# A minibinder against a Streptococcus esterase

The binder covered a largely hydrophobic surface of a Streptococcus esterase, made up of an exposed strand and the helices and loops on either side. In the starting design, the minibinder's first strand paired with that target strand through backbone hydrogen bonds. All structures and binding outcomes were computed, and none was measured experimentally.

Target sequence, possibly a single domain: MVAYHALNFFLQHPDVFTKVIALSGVYDARFFVGDYYNDDAIYQNSPVDYIWNQNDGWFIDRYRQAEIVVCTGLGAWEQDGLPSFYKLKEAFDQKQIPAWFAEWGHDVAHDWEWWRKQMPYFLGHLYL

Starting binder: SDDRLIISYMDPGEMLIVVLERMERDSQGRVSRLTLVYMQDARENDYIVATFEGRTLTVSPRHR

Predicted complex (target, then binder):
């Protein structure tokens, strides 16, 4: 449940996955557990935290070779994810991990209507 | 050469995750169809199909 998104699976297993598209995720476990953030399992599912501490070349080299898309709208129901989206972008920039942090417009909401448009858009960029 | 794609999106109250099961190419080598299966679903037919002709995504969660 907490931090259960494609980006976390990719970052934990960059030998298994080489392309990731994370739509409208929340990348900071504090959003889900609040002040009860004192467990290693919770930390290992919070990319905004563990990316800053990742210096293992095996992981970093694979991150840099992968095709990474992280996308959010700026409209209805996207606001809860925005802080972690920007924190994650900062961490990726600091660790020199190339990734497409895509902000869609203020009319783009946290719902299937927009994800069903985002999927073919990003798939086209990755495969066409 | 192996293309190992994972995608996540939100359904109300729940993040859903699909992984690439199959990629099909046309006679010119262009990707024409992607079949993505839900990671947490044991049902054989529950998957997403993306078709790039006309840039149309078709979602076909199937029950069998």
């Amino acid at each position: 449940m907490v931090a259960y998104h494609a980006l976390n699976f990719f970052l934990q297993h960059p030998d298994v996955f080489t392309k990731v598209i994370a739509l409208s995720g929340v990348y900071d476990a504090r959003f889900f557990v609040g002040d009860y953030y004192n467990d290693d399992a919770i930390y290992q599912n919070s990319p905004v935290d563990y990316i800053w501490n990742q210096n293992d070349g095996w992981f970093i080299d694979r991150y840099r070779q992968a095709e990474i898309v992280v996308c959010t709208g700026l409209g209805a129901w996207e606001q809860d994810g925005l802080p972690s989206f920007y924190k994650l972008k900062e961490a990726f920039d600091q660790k020199q991990i190339p990734a497409w942090f895509a902000e869609w417009g203020h009319d783009v909401a946290h719902d299937w209507e927009w994800w069903r448009k985002q999927m073919p858009y990003f798939l086209g960029h990755l495969y066409l | 050469s192996d293309d190992r794609l994972i995608i996540s999106y939100m359904d109300p109250g729940e993040m859903l995750i699909v992984v690439l099961e199959r990629m099909e190419r046309d006679s010119q080598g262009r990707v024409s169809r992607l079949t993505l299966v839900y990671m947490q679903d044991a049902r054989e037919n529950d998957y997403i199909v993306a078709t790039f002709e006309g840039r149309t995504l078709t979602v076909s969660p199937r029950h069998r």

Each variant carried two changes to the binder and was compared with the parent sequence, the best design at that point.

## The flanking helices and the paired strand

The first variant combined I17T and V59L. Binder Ile17, in the second strand, had touched target Tyr4, His5 and Phe9, while Val59, in the fifth, had no steady contact. Carrying these changes, the modelled complex appeared more stable, and both were kept. Thr17 hydrogen-bonded to the backbone of target Tyr4, and the longer Leu59 reached target Arg116, Met119 and Pro120. Either could have supplied the gain.

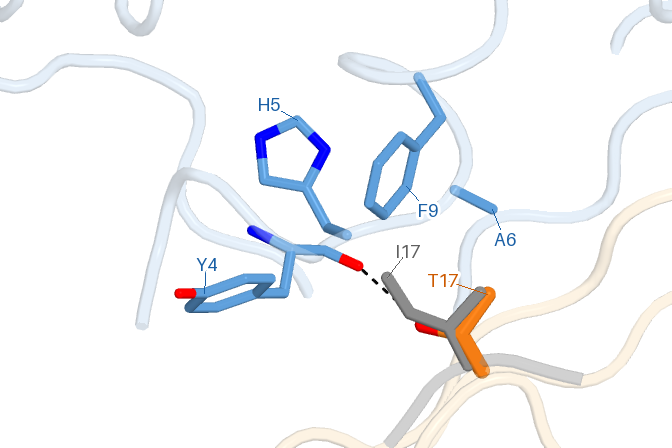
I17T beside target Tyr4, His5 and Phe9, with the old side chain gray, the new one orange and target residues blue. Throughout, dashed lines are the polar contacts of just the one model drawn; some don't hold up in repeat predictions, and the text doesn't count them.

R4L and Y9D replaced a loop arginine that lay against target Val16 and Phe17 and a first-strand tyrosine that contacted target Leu23, Trp112, Trp115 and Met119. Binding was expected to fall sharply, and the parent sequence stayed. No reliable bound arrangement emerged, possibly because aspartate put a charge among hydrophobic side chains.

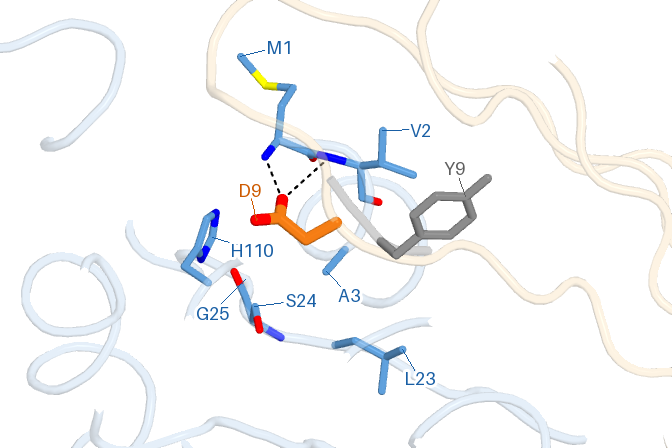
Y9D near target Leu23, Ser24 and His110.

I6W and M10W enlarged two first-strand residues. Ile6 had nestled among target Ala6, Phe9, Phe17 and Val20, and Met10 against target His110 and Trp115. Under these changes, predicted binding was far worse. The binder could not be placed with confidence, and the tryptophans may have been too bulky for strand pairing.

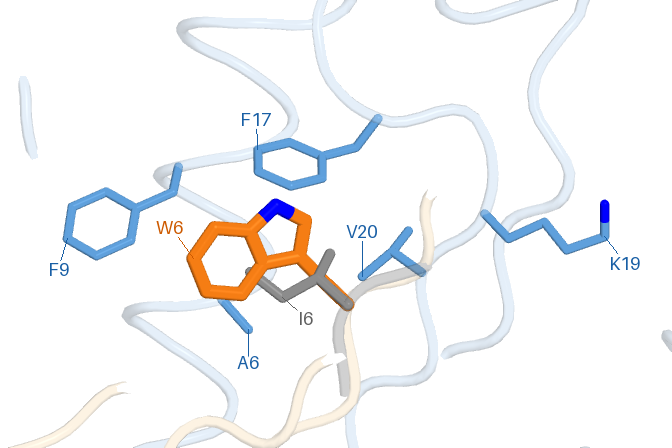
I6W among target Ala6, Phe9, Phe17 and Val20.

L5G and M10R altered the same methionine and first-strand Leu5, which had touched target Lys19, Ile21 and Tyr127. Of the two sequences, the parent was by far the better predicted binder. The variant's position was uncertain. Glycine removes side-chain packing and loosens a strand, which could have contributed.

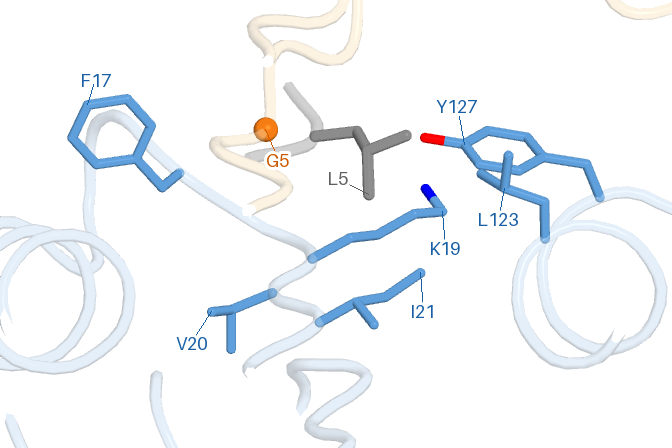
L5G beside target Lys19, Ile21 and Tyr127.

D3W was paired with M10L. Binder Asp3, in a loop, had formed a salt bridge with target Lys19 and a hydrogen bond with target Tyr127. According to the model, the pair likely diminished binding greatly. No dependable complex resulted, perhaps reflecting the lost charge pair, although the effect of Leu10 could not be separated.

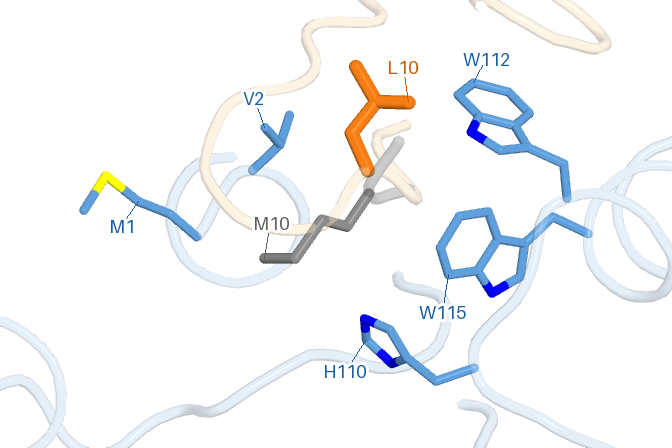
M10L near target His110, Trp112 and Trp115.

## The target's C-terminal helix and the adjoining strand

V31W and L57F put aromatic rings in place of loop Val31, which had touched target Tyr127, and fifth-strand Leu57, which had touched target Pro120 and Leu123. Computed binding came out much weaker than for the parent sequence. The binder had no convincing placement, and crowding against the helix was one possible cause.

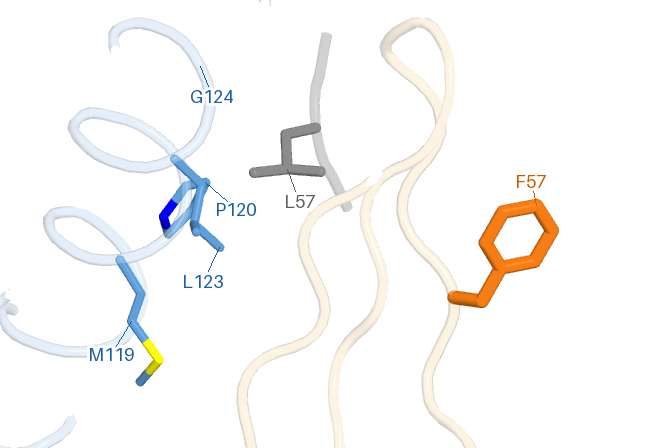
L57F overlaid on the parent pose, near target Pro120 and Leu123.

M39Y and L59W changed loop Met39, a neighbor of target Phe9, and Leu59, which had rested on target Arg116, Met119 and Pro120. The modelled complex appeared far less stable. Tyr39 made no lasting contact, Trp59 exchanged target Pro120 for Trp112, and binder Met10 traded its packing for a hydrogen bond to target His110. The larger rings may have shifted the binder's seating.

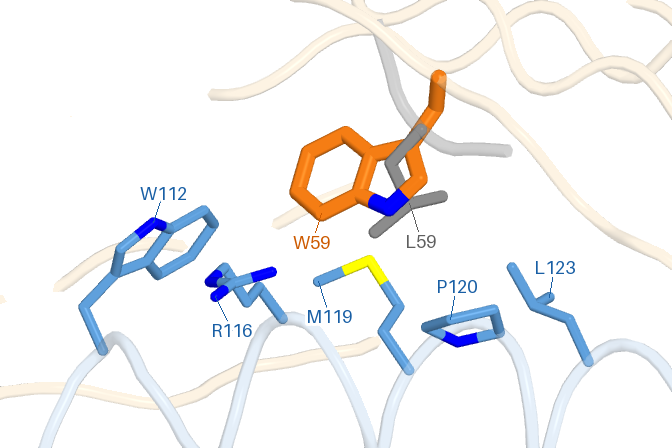
L59W among target Trp112, Arg116, Met119 and Pro120.

D3V and I7L replaced the binder's salt-bridge partner for target Lys19 and a first-strand isoleucine that contacted target Ile21, Met119 and Leu123. The model expected binding to fall steeply and gave no trustworthy arrangement. Loss of the charge, or leucine's lower preference for strands, might have been responsible.

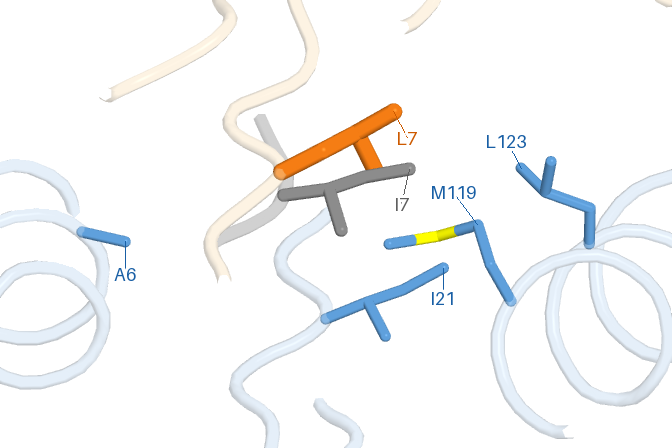
I7L beside target Ile21, Met119 and Leu123.

L34D and A50R introduced charges in the third and fourth strands, where Leu34 had leaned on target Tyr127 and Ala50 had grazed target Leu123. Predicted binding was much worse. The bound geometry was unresolved, plausibly because burying charges against this nonpolar patch was costly.

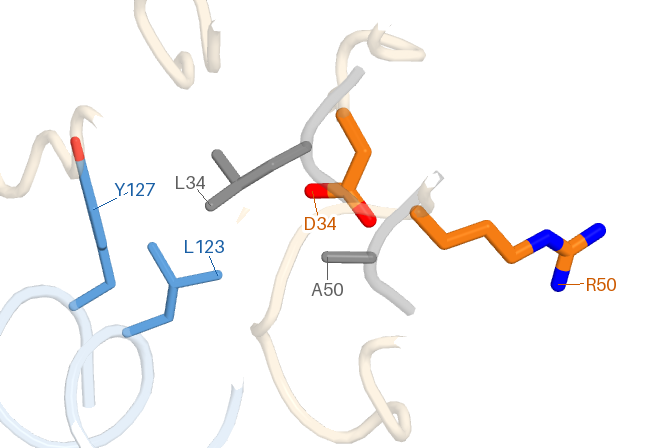
L34D and A50R overlaid on the parent pose, with target Leu123 and Tyr127.

D2S and I6V changed a loop aspartate that only brushed target Thr18 and shortened the isoleucine facing target Ala6, Phe9, Phe17 and Val20. The better predicted binder, by a wide margin, was the parent sequence. The variant lacked a well-defined placement. Valine may have underfilled the pocket, though its effect was not isolated.

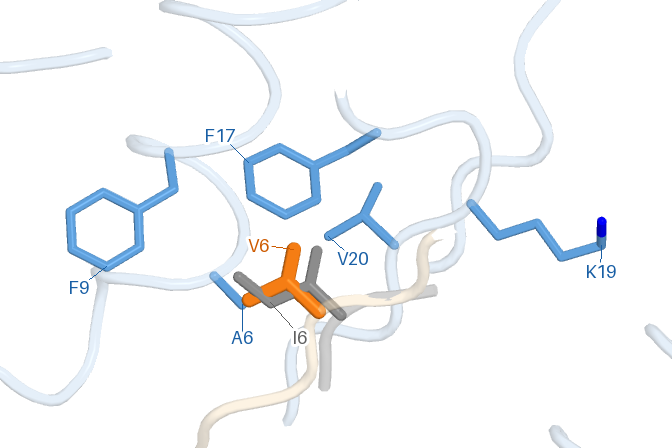
I6V among target Ala6, Phe9, Phe17 and Val20.

## The target's His110 loop and nearby tryptophans

D11I and P12K lay where the first strand ran into a loop. Asp11 had made marginal contact with target Trp115, and Pro12 had no consistent partner. The model indicated that the pair likely enhanced binding greatly, and this variant became the parent sequence.

Ile11 packed against target Asp111, Trp112 and Trp115, and Lys12 formed a backbone hydrogen bond with target His110. Binder Ile48 and Leu59 also gained contact with target Trp115, while Met10 lost it. A nonpolar side chain probably suited the tryptophans better than a carboxylate, and replacing proline freed a backbone amide.

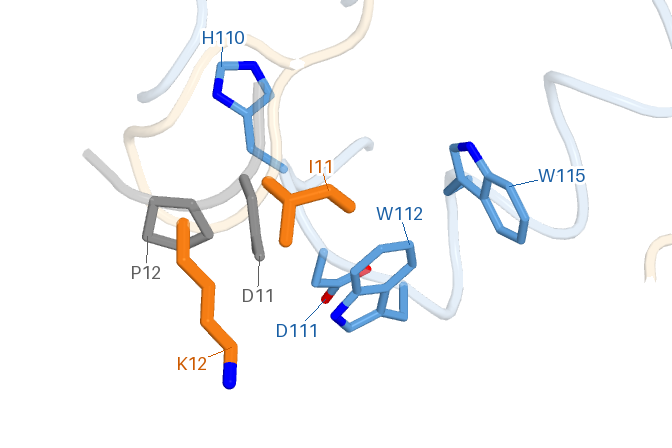
D11I and P12K beside target His110, Asp111, Trp112 and Trp115.

S8Y and Y9K altered the paired strand. Ser8 had touched target His5 and hydrogen-bonded to the backbone of target Ala6, while Tyr9 had contacted target Leu23 and Trp115. Computed binding came out far weaker. Tyr8 kept the strand pairing but lost the bond to Ala6, and Lys9 left Trp115 for target Trp114 and Ser24. Binder Ile11 also lost Trp115, suggesting that the disturbance spread along the strand.

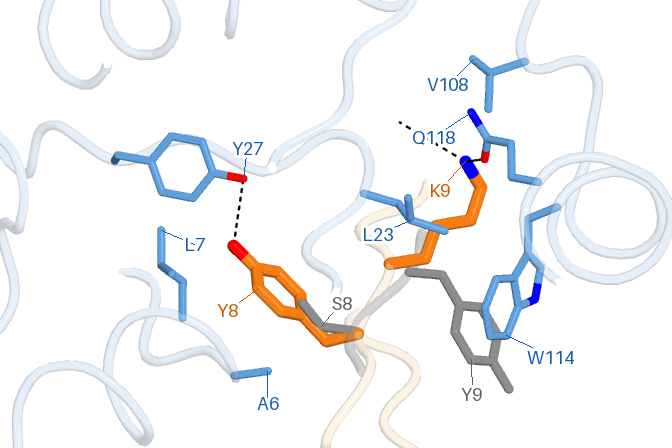
S8Y and Y9K near target Ala6, Leu7, Leu23 and Trp114.

K12H and L57V replaced the lysine bonded to target His110 and the leucine resting on target Pro120 and Leu123. The modelled complex appeared about as stable as that of the parent sequence, which was retained. His12 lost the backbone bond and only skimmed target Asp111. Val57 kept Pro120, while binder Phe52 picked up Leu123, perhaps compensating. This hinted that the backbone bond at position 12 was dispensable.

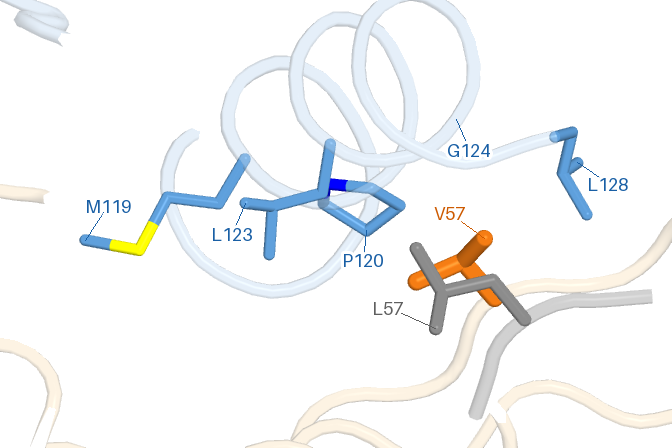
L57V beside target Pro120, Leu123 and Leu128.

M10F and V31I enlarged residues that had touched target His110 and Tyr127, respectively. Binding was expected to drop substantially. Phe10 left His110 and formed a backbone hydrogen bond with target Leu23, Ile31 stayed on Tyr127, and binder Thr17 lost contact with target Phe9. These modest shifts did not explain so large a loss.

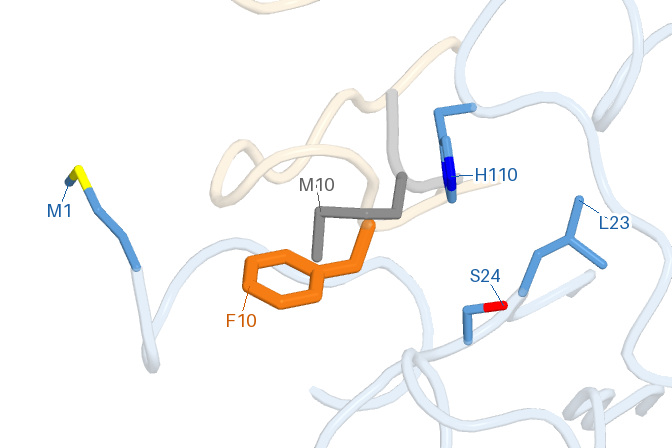
M10F near target Leu23, Ser24 and His110.

## Both faces of the binder's sheet

S8R and P61V changed the serine tucked against target His5 and Ala6 and a fifth-strand proline that lay on target Trp115. Under this pair, predicted binding was far worse, with no reliable complex. Arginine, like tyrosine before it, may have been too large for the serine's site.

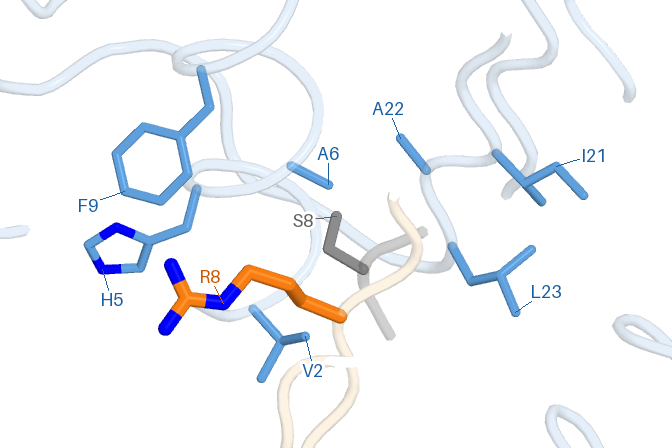
S8R among target His5, Ala6, Ile21 and Leu23.

L20H and I48W replaced second-strand Leu20, which had no stable target contact, and fourth-strand Ile48, which had touched target Trp115. Of the two, the parent sequence was much the better predicted binder. The variant's placement was uncertain, and the added tryptophan might have crowded those of the target.

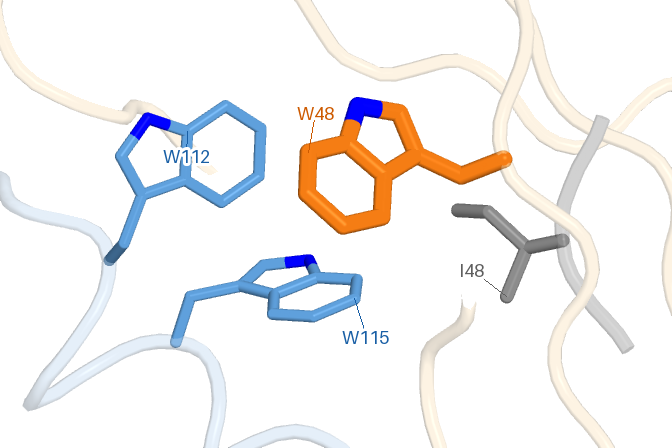
I48W overlaid on the parent pose, with target Trp112 and Trp115.

I6Y and M39V altered two binder residues that had shared target Phe9, with Ile6 also contacting target Ala6, Phe17 and Val20. According to the model, they likely weakened binding severely. No credible bound structure emerged. Together with the tryptophan and valine variants, this suggested a pocket closely matched to isoleucine, although each carried a second change.

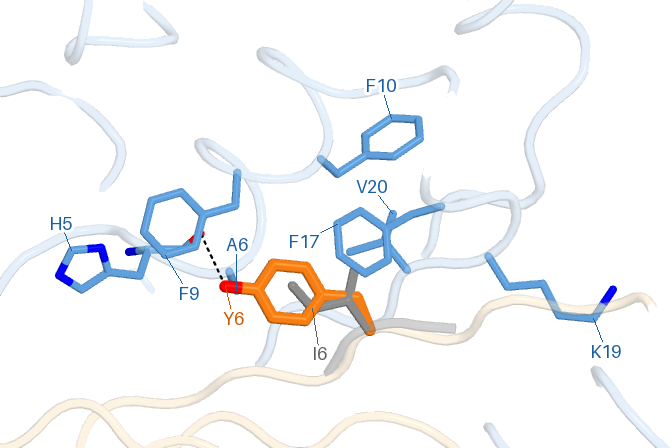
I6Y among target Ala6, Phe9, Phe17 and Val20.

## The whole interface

The best design carried D11I, P12K, I17T and V59L. It was predicted to bind far better than the start, and its interface was modelled with confidence.

Final binder: SDDRLIISYMIKGEMLTVVLERMERDSQGRVSRLTLVYMQDARENDYIVATFEGRTLTLSPRHR

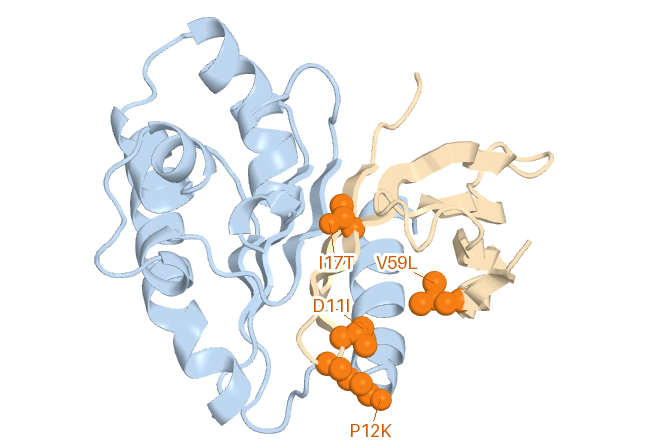
The final complex, with the target pale blue, the binder pale orange and side chains that differ from the start as orange spheres.

Because all changes came in pairs, preferences at single positions remained inferences. The predictions favored a binder strand paired with target Lys19, Ile21 and Leu23, carrying aliphatic side chains at positions 5 to 7, a small hydrogen-bonding Ser8, an aromatic Tyr9 and a flexible Met10. Around it, they favored an acidic residue 3 beside target Lys19, a hydrophobic residue 11 against target Trp112 and Trp115, a threonine at 17 near the backbone of target Tyr4, and a leucine at 59 on the target's C-terminal helix. Binder position 12 appeared to accept lysine or histidine, and position 57 leucine or valine.

The predictions disfavored variants that resized binder Ile6, enlarged Ser8, replaced Asp3 or Met10, or put glycine in the paired strand. They also disfavored those with charges at binder positions 9, 34 and 50, or large aromatic rings at 31, 48, 57 and 59.